Researcher: The surface under discussion is a patch on NAD(+) kinase from the archaeon Metallosphaera, built largely from strands, with loops and a helix at its margin. The binder that covers it is a nanobody, numbered here sequentially along the chain.
Target sequence: MKLKIISKESPQVYPLVSKAKSIAESLGYIIDETNPDIVIAIGGDGTLLRAIDFGKPIITVKAGRRSFLMDVDPQDMENVLKRLKEGDYYVYEYPLLRVSYGNIAKEVFNEAGILYDEPESIIVTAHFQETSFTSEGDGILVSTPQGSTGWSMSITGVYLGVPNALEISLVSPILSAVKSLIVPRTRIKLVMESKGYDQKARIVADGNVIGHVKPGDVVEITPSRNAIVYRFFKIDPLRGISPWRK
Starting nanobody sequence: QVQLVESGGGLVQTGGSLRLSCAASGRTEGIYAMGWFRQAPGKEREFVSSILLSGGHTFYANSVKGRFTISRDNAKNTVYLQMNSLKAEDTAVYYCAANTSSGGRINKEDSYDYWGQGTQVTVSS

The predicted pose of the binder on its target:
């Protein structure tokens, strides 16, 4: 079985990487940077997001701050790699989105959308299925179920615990009783509307600006593949947002 | 409400091959994984192979790795198990199973919600 190890680039993590490689090789694993069967991500959420791009099953290893998806403590690495050989793990699938605009196309784990660029409101229309919804405010985000505990949680306070739905989150909507829409997992088009003068807004994906739009522009957000994560310890998706500690 | 129908079992000589099929019907849009378990007389039911329907990622028991190949046809809601280099110890009833929940252990039978009636595979010398 061939492993690729990726990590957060920091001096504290480099010894963990070296030790993980040594343990893996002693157990008969092959380190293969080009054609792995599994990617081991040592770090935090940013390292996980980089690991997704390889399109292989992912094992996540803690190396710092809390994370929803960080599973393995480094001191458990040998036991985890023995269990991996025995098929003794849980298989989680996380539905991804794809955001596209012009030549920009990117897979999205948590959320994508249109956000204001200057400190002024923007008008955005979300089209999905045979309907649409228009909001004026700071923008619109479209969140995956696993992304509903991230940025979207801070905006709407909604946990989306079902895999076949999306949350359309209205960011600081003006005079709106609606904060979010829960919709089927489907194509969503976000249209920046004109206010009668030139404006620019940002396209965001997983906390990063990936481009800009102007009135009349359309950003498409579509269902994509599922990311595969192997876990060795129980996940509590609500732990980070509950006042009660388990 | 998912129904699973296996086919392709039978009698084969050691070193021979068989191809099992499992057709799913009913509410199939919720299926994450389909796979095969087997039960020999007097033994517990054991994992053989499984496939994730979304991306076609496969899993194999160590005893069949390299000899068995699982595949899918999503258009027909069908999975296949190509069994090559068959051995006497492969003799069992083969059950198709389907899992409708993410986060299960792919090689444990209690992660699978729906089961077929089974098909007999007998390997003789």
């Amino acid at each position: 079985m061939k492993l690729k190890i990726i990590s957060k680039e920091s001096p504290q993590v480099y010894p963990l990487v070296s030790k993980a490689k040594s343990i893996a090789e002693s157990l008969g694993y092959i380190i293969d940077e080009t054609n792995p069967d599994i990617v081991i991500a040592i770090g935090g959420d940013g390292t996980l997001l980089r690991a997704i791009d390889f399109g292989k099953p992912i094992i996540t290893v803690k190396a710092g701050r809390r994370s929803f998806l960080m599973d393995v403590d480094p001191q458990d690495m040998e036991n985890v790699l023995k269990r991996l050989k025995e098929g003794d793990y849980y298989v989680y699938e996380y539905p991804l989105l794809r955001v596209s605009y012009g030549n920009i196309a990117k897979e999205v784990f948590n959320e994508a959308g249109i956000l204001y660029d200057e400190p002024e409101s923007i008008i955005v229309t979300a089209h999905f299925q045979e309907t649409s919804f228009t909001s004026e405010g700071d923008g619109i985000l479209v969140s995956t179920p696993q992304g509903s505990t991230g940025w979207s949680m801070s905006i709407t306070g909604v946990y989306l615990g079902v895999p076949n739905a999306l949350e359309i989150s209205l960011v600081s909507p003006i005079l709106s009783a609606v904060k979010s829409l829960i919709v089927p997992r489907t194509r969503i088009k976000l249209v920046m509307e004109s206010k009668g003068y030139d404006q620019k807004a940002r396209i965001v994906a997983d906390g990063n600006v990936i481009g800009h739009v102007k009135p009349g522009d359309v950003v498409e957000i579509t269902p994509s593949r599922n990311a595969i994560v192997y876990r060795f310890f129980k996940i509590d998706p609500l732990r980070g947002i509950s006042p009660w500690r388990k | 409400q998912v129904q699973l129908v296996e086919s392709g079992g039978g009698l084969v000589q050691t070193g021979g091959s068989l191809r099992l099929s499992c057709a799913a019907s009913g509410r199939t849009e919720g299926i994450y994984a389909m796979g095969w378990f087997r039960q020999a007389p007097g033994k517990e039911r054991e994992f053989v192979s499984s496939i994730l329907l979304s991306g076609g990622h496969t899993f194999y028991a160590n005893s069949v790795k390299g000899r068995f190949t699982i595949s899918r046809d999503n258009a027909k809601n069908t999975v296949y198990l190509q069994m090559n280099s068959l051995k006497a110890e492969d003799t069992a009833v083969y059950y198709c199973a389907a899992n409708t929940s993410s986060g299960g252990r792919i090689n444990k039978e209690d992660s699978y919600d729906y089961w077929g009636q089974g098909t007999q595979v007998t390997v003789s010398s």
What holds the two together at the outset?

Modeller: All three binding loops take part. In CDR1, the binder's Tyr32 lies against the target's Glu93. In CDR2, Leu52 covers Glu93 and Ile228, Ser54 hydrogen-bonds to Glu93, His57 sits on Pro57 and Ile228 and hydrogen-bonds to Tyr230, and Phe59 rests among Tyr89, Val91 and Tyr230. In CDR3, Gly103 and Gly104 pair backbone to backbone with Val91, while the side chains of Ser102 and Asn107 hydrogen-bond to the backbones of Glu93 and Gly87. Arg105 forms a salt bridge with Asp88 and lies along Tyr90, and Ile106 covers Val91. All of this, like every binding effect below, is calculated from modelled structures, not measured.

Researcher: The first step puts threonine in place of Ser54, the CDR2 serine that hydrogen-bonds to the target's Glu93. Can this variant out-bind the parent sequence?

Modeller: No, it is predicted to fall far short, so the parent sequence stays. The model cannot place Thr54 reliably, and the serine's hydrogen bond can't be counted on. Threonine keeps the hydroxyl, so the added methyl group is the likelier problem, perhaps through crowding.

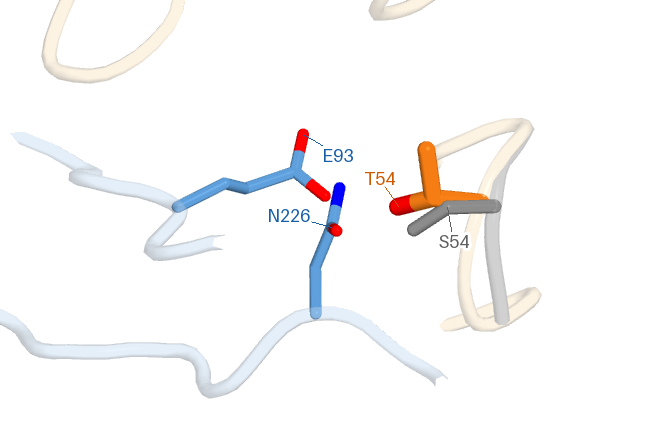
Threonine in place of Ser54, laid onto the parent pose, with the target's Glu93 and Asn226; the old side chain is gray, the new one orange and the target's residues blue. Only one of the repeated predictions is pictured each time, with dashes for its possible hydrogen bonds; the text goes by what most predictions agree on, which may be fewer bonds.

Researcher: Next is tryptophan in place of Gly103, in CDR3. That glycine pairs backbone to backbone with the target's Val91. What is the expected affinity change?

Modeller: A large decrease, so this replacement is dropped. Trp103 has no dependable position in the model, and the pairing with Val91 is no longer seen. The likely reason is size: glycine has no side chain, and tryptophan has the largest of all.

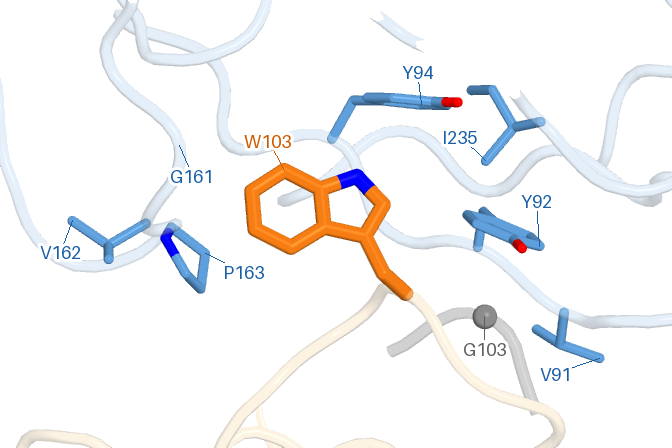
Tryptophan in place of Gly103, near the target's Val91, Tyr92, Tyr94, Gly161, Val162, Pro163 and Ile235.

Researcher: The following step moves to CDR1, with phenylalanine in place of Tyr32. The tyrosine lies against the target's Glu93. What is the likely effect?

Modeller: Likely a gain in binding, a clear one, and the replacement is carried forward. Phe32 still touches Glu93 and now reaches Val91 as well. Elsewhere, the binder's Ser102 comes to rest on Tyr92. The tyrosine's hydroxyl makes no hydrogen bond to the target in the model, so losing it probably costs little, and a purely nonpolar ring suits a valine.

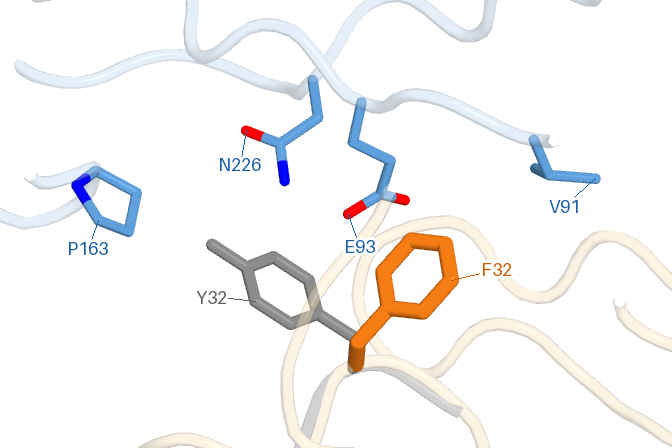
Phenylalanine in place of Tyr32, with the target's Val91, Glu93, Pro163 and Asn226.

Researcher: Back to Gly103, still paired with the backbone of Val91, this time with alanine, the smallest possible addition. I need a binder at least as good as the parent sequence. Does this one qualify?

Modeller: No, the prediction puts it far below. Ala103 touches Tyr92, but the backbone pairing with Val91 is gone. Some contacts appear: the backbone of the binder's Gly55 hydrogen-bonds to Glu93, and Asn107 touches Gly87 and hydrogen-bonds to the backbone of Glu86. Others vanish: Leu52 leaves Ile228, Phe59 leaves Tyr89 and Ser102 leaves Tyr92. Even one methyl group seems to be too much here. The parent sequence keeps its glycine.

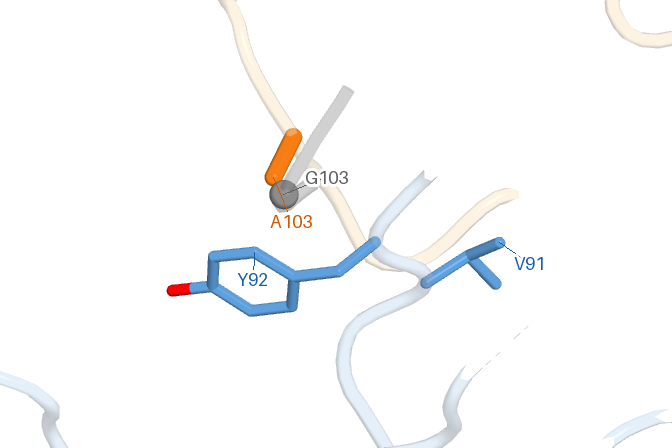
Alanine in place of Gly103, with the target's Val91 and Tyr92.

Researcher: What about a long, charged side chain at the same place, arginine in place of Gly103? The contact at stake is again the backbone pairing with Val91. Can it out-bind the parent sequence?

Modeller: No, it is modelled as much weaker, and the parent sequence stands. Arg103 settles into no trustworthy position, and the pairing is not retained. Its bulk is the probable obstacle, and a positive charge beside Val91 and Tyr92 has no obvious partner.

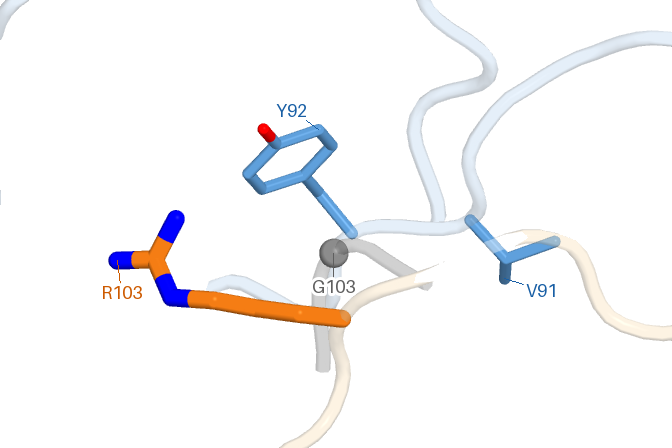
Arginine in place of Gly103, laid onto the parent pose, with the target's Val91 and Tyr92.

Researcher: The next step is leucine in place of Phe59, in CDR2. The phenylalanine nestles among the target's Tyr89, Val91 and Tyr230. What change in affinity is expected?

Modeller: A large decrease, and Phe59 is kept. Leu59 only grazes the same three residues. Leu52 also loses Ile228 and Ser102 loses Tyr92, while the backbone of Gly55 gains a hydrogen bond to Glu93. Leucine is greasy too, so the likely shortfall is the flat aromatic ring, which suits a site with two tyrosines.

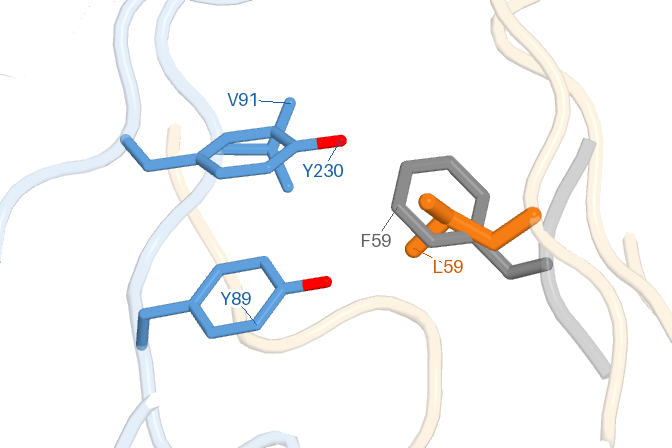
Leucine in place of Phe59, with the target's Tyr89, Val91 and Tyr230.

Researcher: Now two replacements arrive together: glycine in place of Ser54 and isoleucine in place of Gly103. In the current parent sequence, Ser54 hydrogen-bonds to the target's Asn226, and Gly103 still pairs with Val91. What is the likely effect?

Modeller: Likely a loss in binding, and a large one, so neither is adopted. The model places neither new residue with confidence. Glycine has no side chain with which to replace the serine's hydrogen bond, and isoleucine adds bulk where glycine had none. Either could be responsible, and the pair does not show how much each contributes.

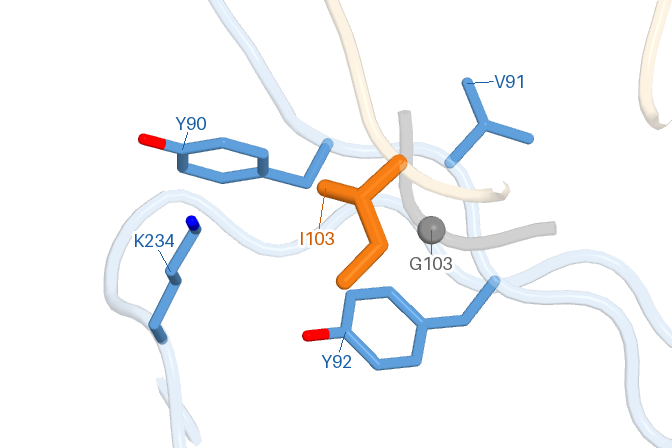
Isoleucine in place of Gly103, with the target's Tyr90, Val91, Tyr92 and Lys234.

Researcher: One position earlier in CDR3, leucine goes in place of Ser102, which rests on the target's Tyr92. Is the result at least as good as the parent sequence?

Modeller: No, it is predicted to be far worse, and the serine remains. Leu102 holds no lasting contact with the target, so even the touch on Tyr92 disappears. A larger, greasy side chain probably fits poorly where a small polar one sits.

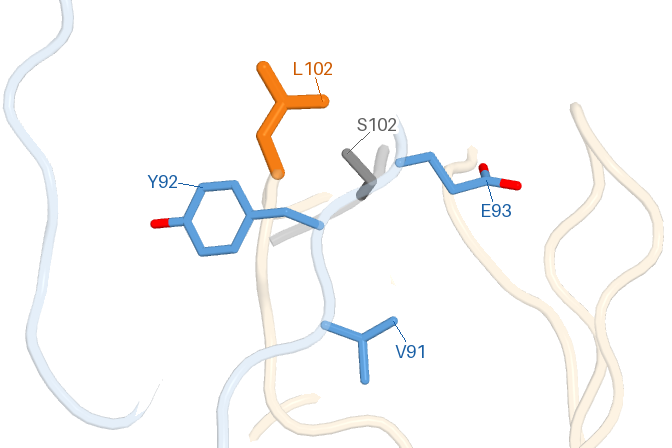
Leucine in place of Ser102, with the target's Val91, Tyr92 and Glu93.

Researcher: The second glycine of the CDR3 pair comes next: serine in place of Gly104. Like Gly103, it pairs backbone to backbone with Val91. Can this variant out-bind the parent sequence?

Modeller: Yes, by a clear margin in the prediction, and the serine is carried forward. Ser104 keeps the backbone pairing. Around it, Leu52 now reaches Val91, and the side chain of Ser102 hydrogen-bonds to the backbone of Glu93 instead of resting on Tyr92. The new side chain makes no listed contact of its own, so the benefit may come through these neighbours.

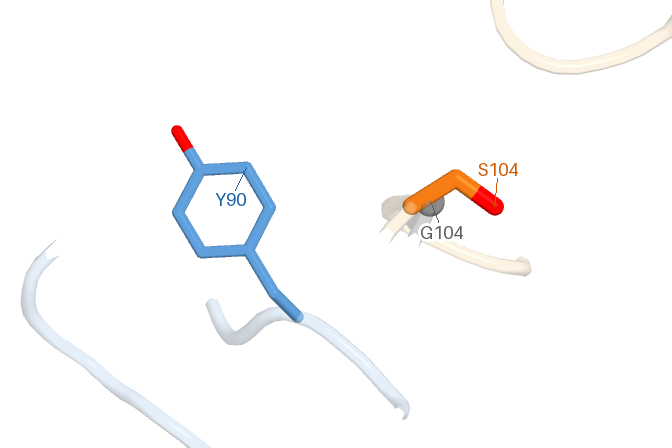
Serine in place of Gly104, with the target's Tyr90.

Researcher: Another double step: proline in place of Thr58 in CDR2, and alanine in place of Asn99 in CDR3. Neither original residue keeps a contact with the target. What affinity change is expected?

Modeller: None to speak of, so the parent sequence is unchanged. Pro58 and Ala99 don't hold on to the target either. With no contact before or after, a flat result is unsurprising, though two small opposing effects can't be excluded.

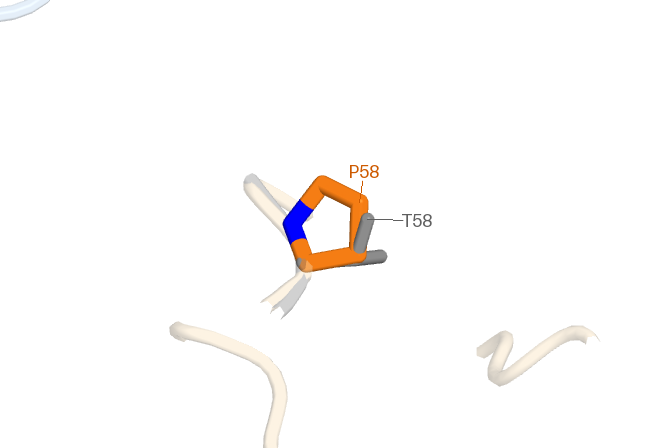
Proline in place of Thr58, with no target residue close enough to be drawn.

Researcher: The next pair is threonine in place of Gly55 in CDR2, and asparagine in place of Ser102 in CDR3. Gly55 has no steady contact, while the side chain of Ser102 hydrogen-bonds to the backbone of Glu93. What is the likely effect?

Modeller: Likely a clear gain in binding, and both replacements are carried forward. Thr55 hydrogen-bonds to Glu93 and also touches Glu93, Asn226 and Ile228. Asn102 keeps the hydrogen bond to the backbone of Glu93 and lies against that residue too. Both side chains are polar and modest in size, which plausibly suits this spot, but the gain belongs to the pair; neither is tested alone.

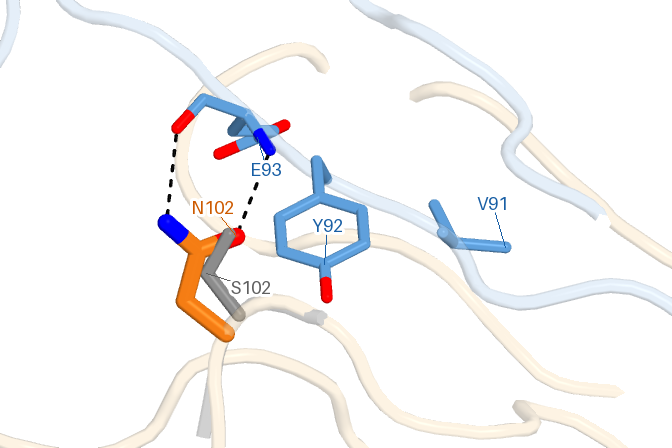
Asparagine in place of Ser102, with the target's Val91, Tyr92 and Glu93.

Researcher: Position 104 returns, with methionine in place of Ser104. The serine pairs with Val91 through its backbone. Does the variant at least equal the parent sequence?

Modeller: No, it is expected to be weaker, so Ser104 stays. Yet Met104 keeps the backbone pairing, Asn102 adds a contact with Tyr92, and Asn107 adds a hydrogen bond to the backbone of Glu86. The contacts do not explain the loss. A long, greasy side chain may simply suit this position less well than a small polar one.

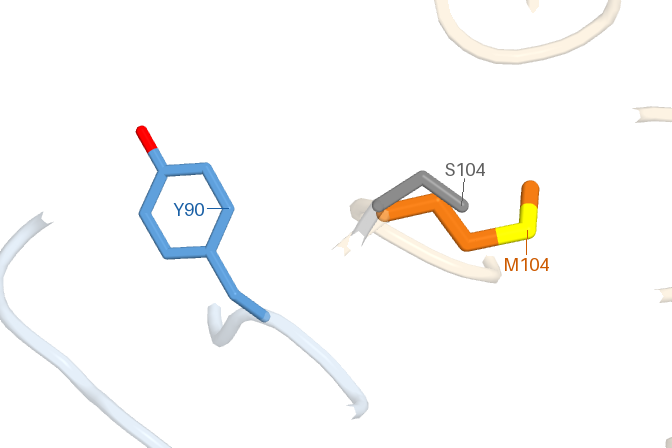
Methionine in place of Ser104, with the target's Tyr90.

Researcher: And an aromatic side chain there, phenylalanine in place of Ser104, with the same backbone pairing at stake? Can that out-bind the parent sequence?

Modeller: No, it is predicted to fall far behind, and the serine is retained. Phe104 keeps the pairing and even covers Val91. Asn102 again touches Tyr92, and Asn107 again hydrogen-bonds to the backbone of Glu86. But Phe32 loses both Val91 and Glu93, and Thr55 loses its hydrogen bond to Glu93. The bulky ring probably gains its own contact at its neighbours' expense.

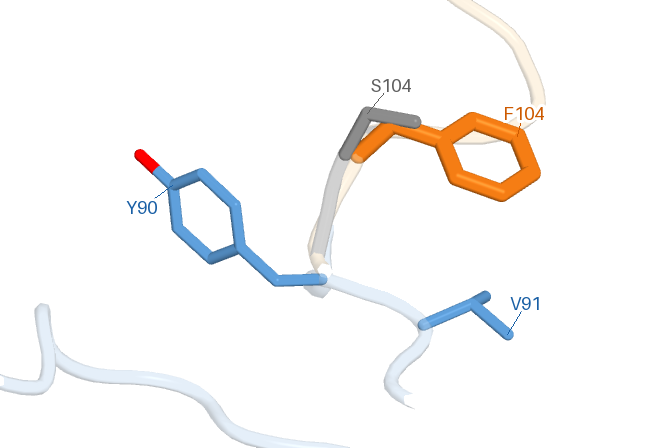
Phenylalanine in place of Ser104, with the target's Tyr90 and Val91.

Researcher: Two CDR2 replacements come together now: isoleucine in place of Leu52, and tryptophan in place of His57. Leu52 covers the target's Val91, Glu93 and Ile228. His57 sits on Pro57 and Ile228 and hydrogen-bonds to Tyr230. What is the expected affinity change?

Modeller: A large decrease, so both original residues stay. Ile52 makes only faint contact with its three partners. Trp57 covers the target's Lys56, Pro57 and Ile228, but the hydrogen bond to Tyr230 is gone. Ser54 picks up a hydrogen bond to Glu93, while Thr55 loses its hold on that residue. Weaker nonpolar contact and a lost polar one may both matter; the pair does not separate them.

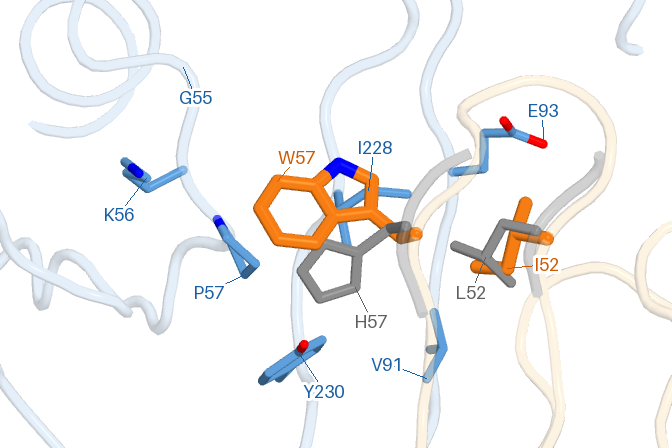
Isoleucine in place of Leu52 and tryptophan in place of His57, with the target's Gly55, Lys56, Pro57, Val91, Glu93, Ile228 and Tyr230.

Researcher: Then serine in place of Gly30, in CDR1, where the glycine has no steady contact with the target. What is the likely effect?

Modeller: Likely no real change, and the parent sequence keeps Gly30. Ser30 makes no lasting contact either, so a small polar group at this position probably has nothing on the target to act on.

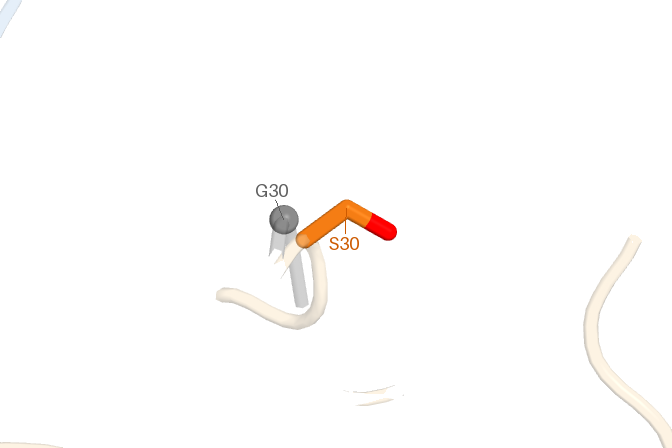
Serine in place of Gly30, with no target residue close enough to be drawn.

Researcher: Which sequence stands as the overall best?

Modeller: The one carrying Phe32, Thr55, Asn102 and Ser104, predicted to bind far better than the starting nanobody.
Best sequence: QVQLVESGGGLVQTGGSLRLSCAASGRTEGIFAMGWFRQAPGKEREFVSSILLSTGHTFYANSVKGRFTISRDNAKNTVYLQMNSLKAEDTAVYYCAANTSNGSRINKEDSYDYWGQGTQVTVSS

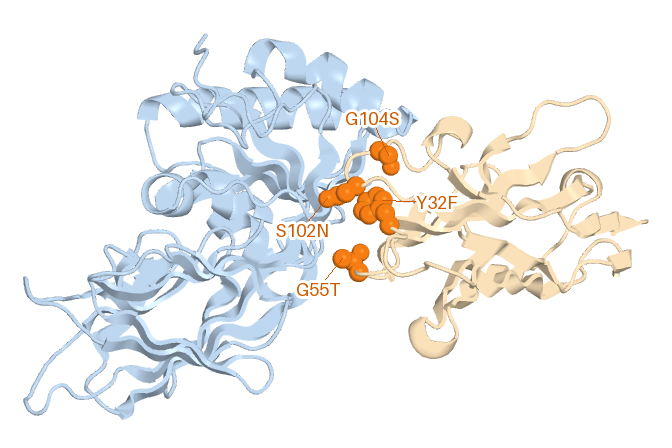
The whole complex, with the target in pale blue, the binder in pale orange and the side chains that differ from the start as orange spheres.

Researcher: What does this target want from a binder?

Modeller: The predictions favor a nonpolar core flanked by well-placed polar contacts. At position 32, phenylalanine is preferred to tyrosine, against Val91 and Glu93. Position 59 wants an aromatic ring among Tyr89, Val91 and Tyr230; leucine is a poor substitute. Leu52 and His57 are best kept, although their replacements are tested only together.

Around Glu93 and Asn226, modest polar side chains do well. Serine is the safe choice at 54: threonine fares badly, while glycine is tried only alongside a harmful change at 103. Threonine at 55 and asparagine at 102 are favored as a pair, and leucine at 102 is to be avoided.

Along Val91, position 103 should stay glycine, since alanine, arginine and tryptophan each cost a great deal, and isoleucine fails in its pairing too. Position 104 prefers serine to glycine, methionine or phenylalanine, so keeping the backbone pairing is not enough by itself. Arg105, Ile106 and Asn107 are never varied, but their modelled contacts argue for keeping them: a salt bridge to Asp88, nonpolar cover for Val91 and a hydrogen bond to the backbone of Gly87. Arg105 also lies near the target's Arg83, a like charge, so extra positive charge there looks unwise. Changes at positions that don't touch the target, such as 30, offer little.